Researcher: Which surface does the binder cover on this target, a cupin domain-containing protein from Actinomycetota annotated as (S)-ureidoglycine aminohydrolase?

Modeller: A largely hydrophobic stretch of beta strands and adjoining loops. The binder lays two helices across it and runs its N-terminal segment along one strand. All structures and outcomes here are predictions, with no measured affinities behind them.

Researcher: The target sequence is: MQTSGYTMWSGENSSEAGIWECTAGPSYWSLEQNEFVHILSGSMTVTPDDGDSFFAGPGVTFLVPVGWKGTWDIHETLRKLYVLF

The starting binder, our first template, is: GAEIFIFNDGEIGKAAIEIIEEIIEGIELLEKGELDEEDEEELEKEIEELFKELVEILKVFFKLIKREKEAEKKQ

A model of the two together, with the target as the first chain:
Amino acid sequence: MQTSGYTMWSGENSSEAGIWECTAGPSYWSLEQNEFVHILSGSMTVTPDDGDSFFAGPGVTFLVPVGWKGTWDIHETLRKLYVLF
Amino acid sequence: GAEIFIFNDGEIGKAAIEIIEEIIEGIELLEKGELDEEDEEELEKEIEELFKELVEILKVFFKLIKREKEAEKKQ
């Protein structure tokens, strides 16, 4: 699993935004900031520690609040526009 | 715990969608590698400003989501 990131904006309180890419594979996430996500290409299944999974493909937009924990299981190289705030 | 909010088409507002589209177009233009250095710098500054606008919209939207969830708990 390989990641590549381009931070294109930085703000106060470690806020940032940009483009992120990641090859297929599962990863565990524990968010310390809110994250807005807009999927540009690829796909994944998102599984919260304590909830139902959902599928995210191109055009899917979602907001992950701080404190969220779960797995992102990328099926095809994922490219996303993100905002951490 | 915390729950993911999945957006339907149009829920984040037309202004936010238009900003996202402009950011995507700008990034695609940068990736072509056909701009000179001055034009690349100008486009990068434009994309920075677009992200700043998007972040402000998202902060407002997140506050509204939180207020709505708090009101539901009180009812």

Edits are always to the binder. What happens with I12K and F62I? In the first helix, I12 touches target F36; in the second, F62 meets target N34, L63, P65 and F85.

Modeller: The mutant scores level with the template, which stays. K12 has no steady contact, but I62 keeps the same partners, suggesting that an aliphatic side chain can serve there.

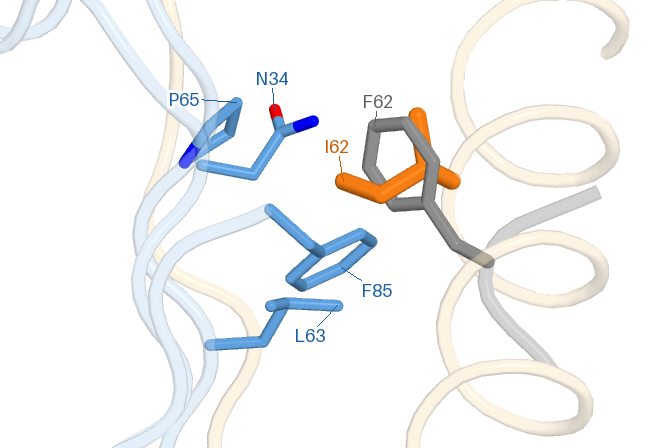
Binder edit F62I beside target N34, L63, P65 and F85, with the old side chain gray, the new one orange and target residues blue. The close-ups each come from a single predicted structure, whose polar contacts are dashed; the text goes by what most predictions agree on, which may be fewer bonds.

Researcher: And I47L, L54A and I65Q, in the second helix? I47 rests on target M8, L54 grazes target F36, L81 and V83, and I65 brushes target L63.

Modeller: That scores far below the template. L47 still reaches target M8, while A54 and Q65 make no steady contact. Losing hydrophobic bulk may loosen the helix's fit.

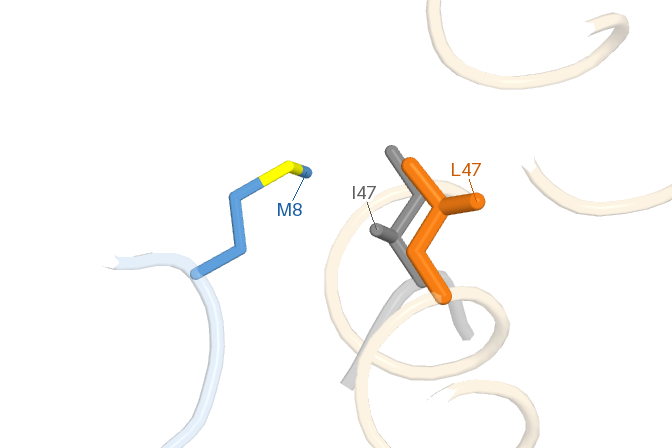
Binder edit I47L near target M8.

Researcher: What about G1S and F7M, in the N-terminal segment? G1 skims target D50. F7 lies against target F36, T61, F62 and L63, with a backbone hydrogen bond to T61.

Modeller: This mutant comes out ahead in the prediction and becomes the template. S1 hydrogen-bonds to target D50, and M7 keeps the old contacts except L63. Binder N8 now engages target G59 and V60. Flexible methionine may let the segment settle better, though either edit could be responsible.

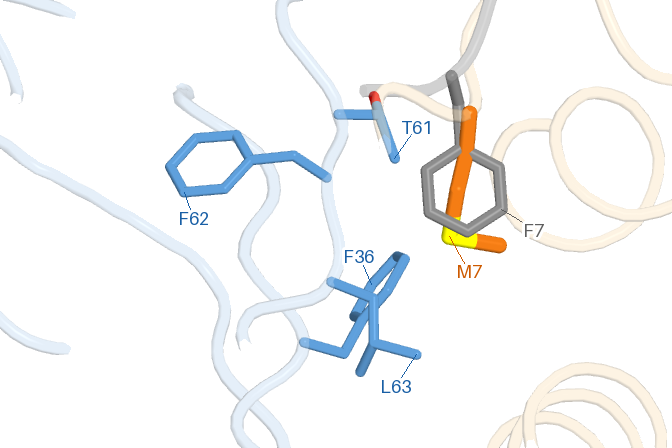
Binder edit F7M with target F36, T61, F62 and L63.

Researcher: Next, I4F and L58W? I4 sits among target F54, F62, V64 and W68, and L58 covers target F36, V83 and F85.

Modeller: The pair is predicted to be very damaging. F4 adds target V46, but W58 trades target F36 and V83 for L63. One or both rings may be too large to seat well.

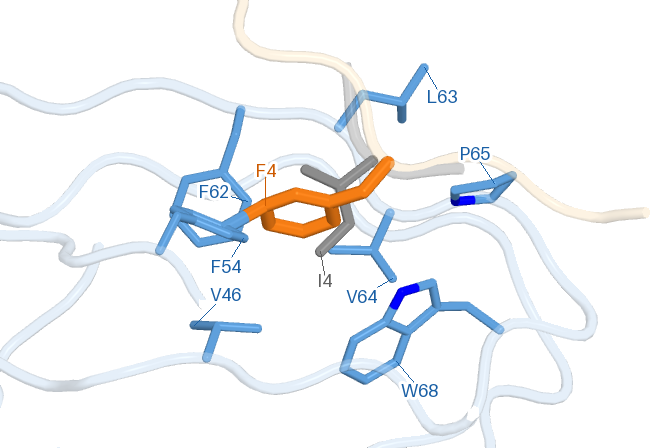
Binder edit I4F among target V46, F54, F62, V64 and W68.

Researcher: How do A2N, I24L and E48Q fare? A2 touches target P65 and W68, I24 meets target L40, and E48 only brushes target W9.

Modeller: They score above the template, and all three carry forward. N2 hydrogen-bonds to target D50, W68 and the K69 backbone. Q48 bonds to the target's M8 backbone, and L24 stays on L40. The amides plausibly help by pairing with polar groups around the hydrophobic patch.

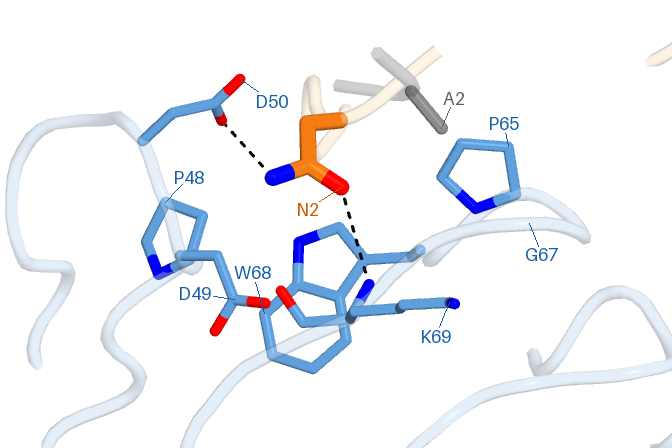
Binder edit A2N near target D50, W68 and K69.

Researcher: Take E3W and I23V. E3 lightly touches target L63, P65 and W68, and I23 grazes target L81.

Modeller: The mutant falls far behind in the prediction. W3 leans on target P65 and V23 still grazes L81, while binder I4 loses target V64 and F5 loses P65. The large ring may displace its neighbours.

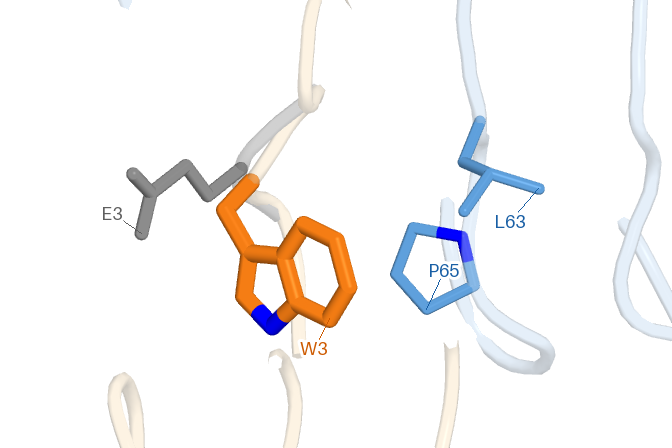
Binder edit E3W beside target L63 and P65.

Researcher: What of N8R and K14T? N8 hydrogen-bonds to the backbone of target G59 and T61 and touches V60. K14 has no steady contact.

Modeller: Together they score below the template. Neither new residue holds the target, and binder N2 loses its bond to target D50. Arginine probably cannot replace a short amide fitted against backbone.

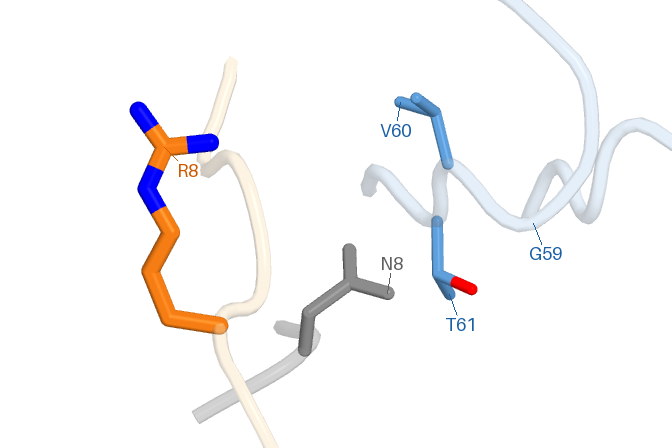
Binder edit N8R near target G59, V60 and T61.

Researcher: And S1I with V55S? S1 now skims target P65, V66 and W68, while V55 rests on target W9.

Modeller: These are predicted to be damaging. I1 meets target P65 and S55 stays on W9, but binder N2 loses its backbone bond to target W68. The terminus may shift, or serine may cover the tryptophan poorly.

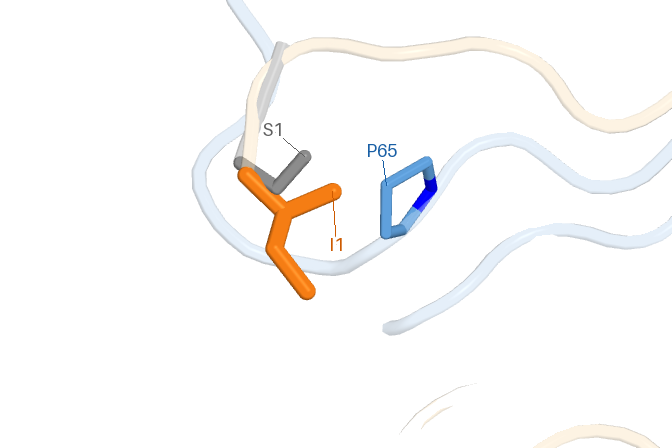
Binder edit S1I beside target P65.

Researcher: What do E44M and K52A do? E44 has no steady contact, and K52 just reaches target W9.

Modeller: Both are predicted to be tolerated, without replacing the template. M44 stays off the target and A52 sits against W9, so neither original charge seems essential.

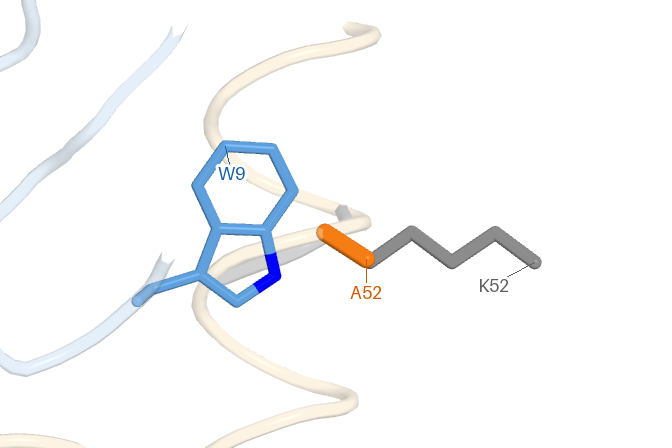
Binder edit K52A next to target W9.

Researcher: Consider M7L, F51L and F62L. M7 touches target F36, T61 and F62. Binder F51 covers target M8, W9 and A17, and binder F62 meets target N34, L63 and F85.

Modeller: The mutant scores far below the template. Each leucine keeps the old partners, so those contacts don't explain it. Since isoleucine is tolerated at 62, suspicion leans toward positions 7 and 51.

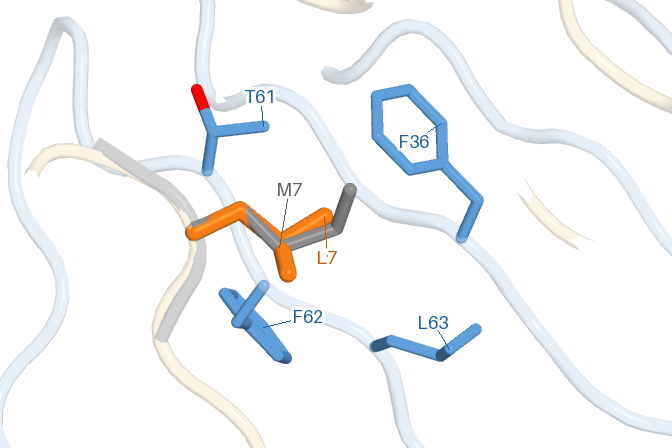
Binder edit M7L with target F36, T61, F62 and L63.

Researcher: How about I4V, M7Y and V55F? I4 now meets target V46 as well as F54, F62, V64 and W68. M7 lies on target F36, T61 and F62, and V55 on target W9.

Modeller: That comes out well behind in the prediction. V4 loses target V46, Y7 loses target F62, and binder N8 loses its hydrogen bonds. F55 extends to target E12, S15 and F85, apparently without making up for a poorer N-terminal fit.

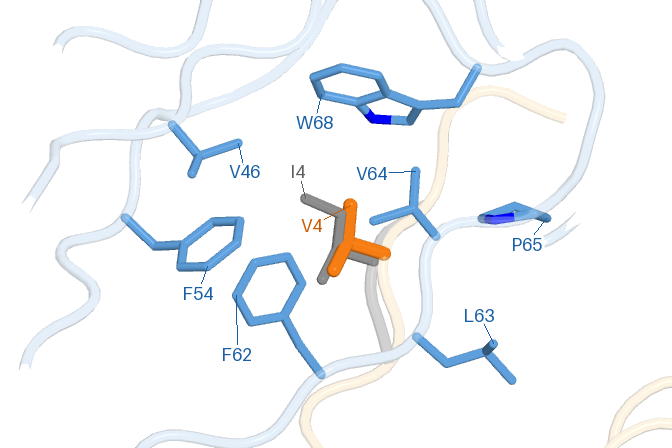
Binder edit I4V among target V46, F54, F62, V64 and W68.

Researcher: Then E3R, L58F and K59P? E3 skims target L63, P65 and W68. L58 covers target F36, V83 and F85, and K59 also touches F85.

Modeller: The prediction finds these severely damaging. R3 remains peripheral, F58 loses target V83, and P59 hardly reaches F85. Proline lacks the backbone NH a helix needs, so distortion is plausible, as is a misfit of the ring.

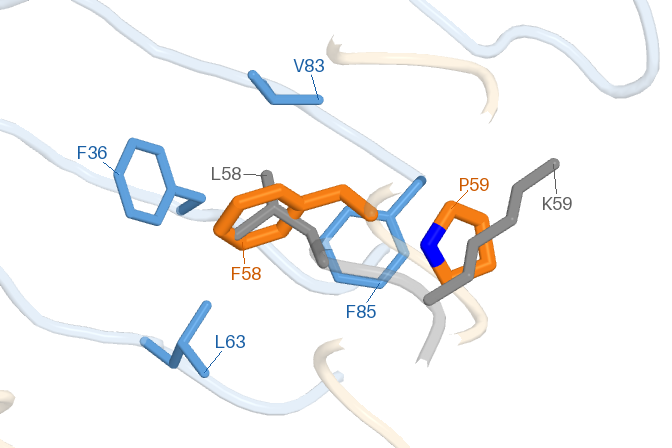
Binder edits L58F and K59P near target F36, V83 and F85.

Researcher: What follows from I4L, M7R and F51Y? I4 fills the pocket at target V46, F54, F62, V64 and W68. M7 meets target F36, T61 and F62, and F51 spans target M8, W9 and A17.

Modeller: A score far below the template's. L4 loses target V46 and F62, R7 only grazes target T61, and Y51 keeps just target A17. A charge and a hydroxyl probably suit these hydrophobic sites poorly.

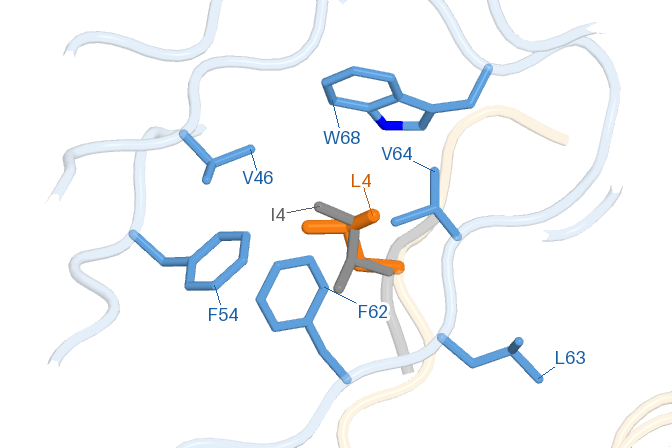
Binder edit I4L among target V46, F54, F62, V64 and W68.

Researcher: And I6Y, F51L and L54M? I6 touches target F54, F51 covers target M8, W9 and A17, and L54 meets target V83.

Modeller: This mutant ends up far behind in the prediction. Y6 adds target V60, L51 keeps its partners, and M54 moves to target F36. Leucine may cover less than the ring at 51, but the contacts give no clear cause.

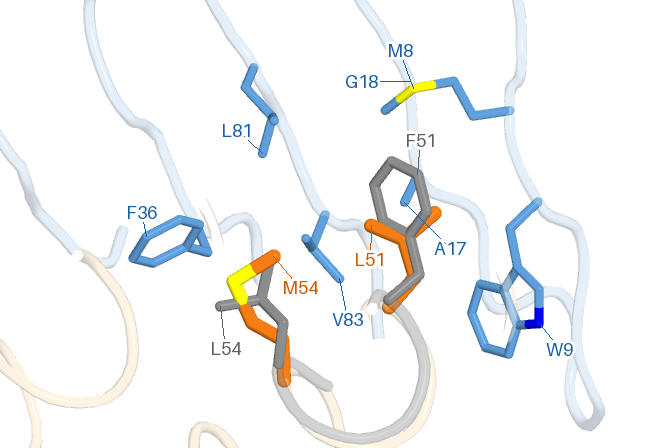
Binder edits F51L and L54M near target M8, W9, A17, F36 and V83.

Researcher: What about N8Y, I20T and F61A? N8 bonds to the backbone of target G59 and T61, I20 touches target F36, H38 and L81, and F61 rests on target L63.

Modeller: They are predicted to be highly damaging. Y8 and A61 have no steady contact, and T20 loses target L81. Hydrogen bonds and hydrophobic cover go together, and either loss could matter.

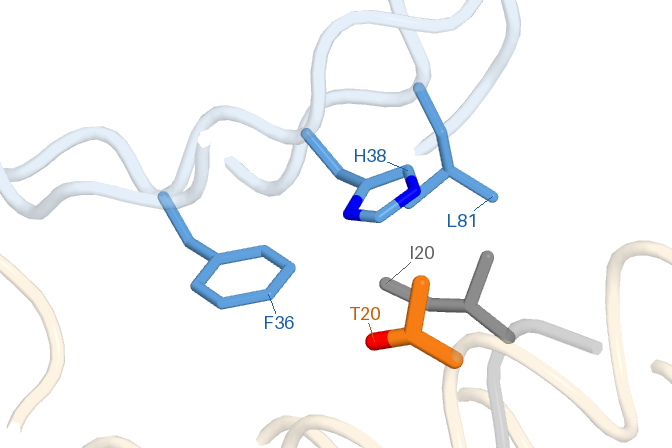
Binder edit I20T with target F36, H38 and L81.

Researcher: How do I4T and K52R compare? I4 occupies the pocket from target V46 to W68, and K52 brushes target W9.

Modeller: They score far below the template. T4 hydrogen-bonds to target W68 but loses V46, while R52 still brushes W9. As position 52 tolerates alanine, a polar group in the pocket is the likelier cause.

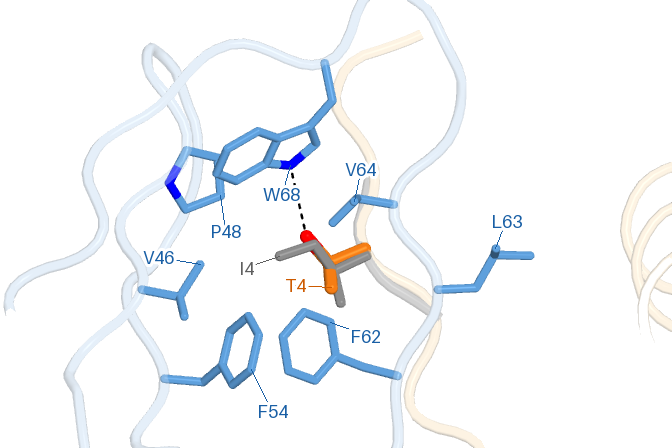
Binder edit I4T among target V46, F54, F62, V64 and W68.

Researcher: And F5Y with I27V? F5 makes a backbone hydrogen bond to target L63 and touches P65. I27 meets target M8.

Modeller: The prediction shows little change, and the template stays. Y5 keeps both interactions, and V27 only grazes target M8. Backbone pairing probably leaves some freedom for the side chain at 5.

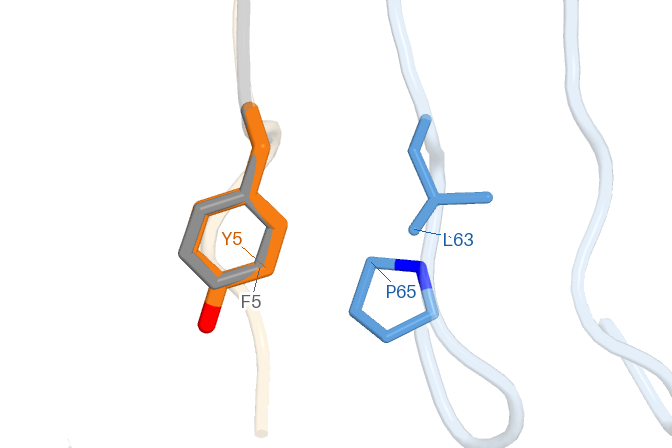
Binder edit F5Y beside target L63 and P65.

Researcher: What happens with I6L and L58I? I6 touches target F54, and L58 covers target F36, V83 and F85.

Modeller: These are predicted to be tolerated, though not carried forward. L6 lightly touches target F54, V60, T61 and F62. I58 keeps all its partners, unlike the aromatic replacements, suggesting that size matters more than branching there.

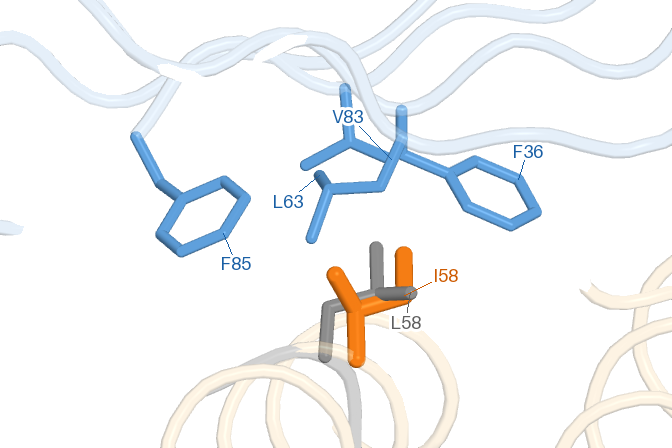
Binder edit L58I with target F36, V83 and F85.

Researcher: And I23L, F51I and V55A? I23 grazes target L81, F51 spans target M8, W9 and A17, and V55 rests on W9.

Modeller: The mutant comes out far behind in the prediction. L23 and A55 keep their partners, while I51 loses target A17. The smaller side chains probably leave the patch around W9 underfilled.

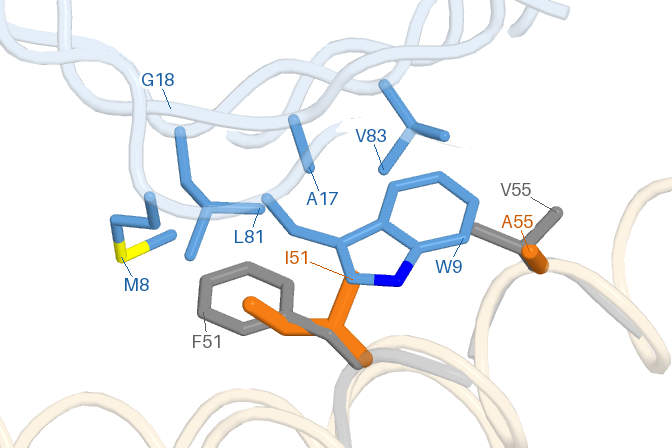
Binder edits F51I and V55A near target M8, W9 and A17.

Researcher: Which design is best overall?

Modeller: The one carrying G1S, A2N, F7M, I24L and E48Q. It scores above the start, with a confidently predicted interface: SNEIFIMNDGEIGKAAIEIIEEILEGIELLEKGELDEEDEEELEKEIQELFKELVEILKVFFKLIKREKEAEKKQ

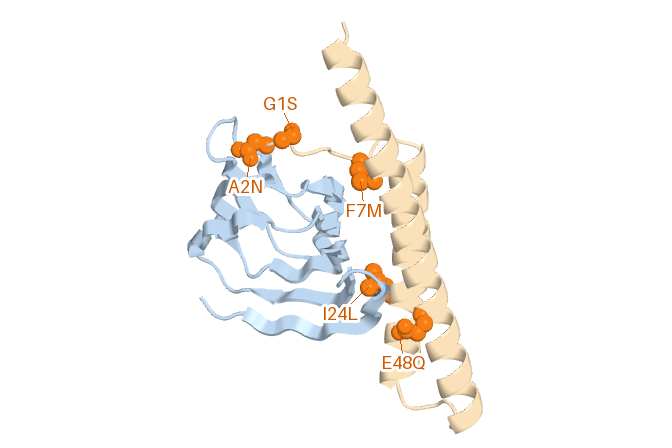
The final complex, with the target pale blue, the binder pale orange and side chains that differ from the start as orange spheres.

Researcher: So what does this target want from a binder?

Modeller: The predictions favor an N-terminal segment whose backbone pairs with target L63 and T61 through binder positions 5 and 7. Isoleucine at 4 fills the hydrophobic pocket, and methionine at 7 lies on target F36. Amides at 2, 8 and 48 supply hydrogen bonds around the edges.

In the helices, they favor phenylalanine at 51 over target M8, W9 and A17, leucine or isoleucine at 58 over target F36, V83 and F85, and hydrophobic support at 20, 54, 55, 61 and 62. Every mutant altering I4, M7, N8 or F51 scores below its template, although edits come in groups, so individual blame remains an inference. The predictions argue against polar groups in hydrophobic pockets, aromatic rings at 58, proline within the helix and bulky replacements for N8.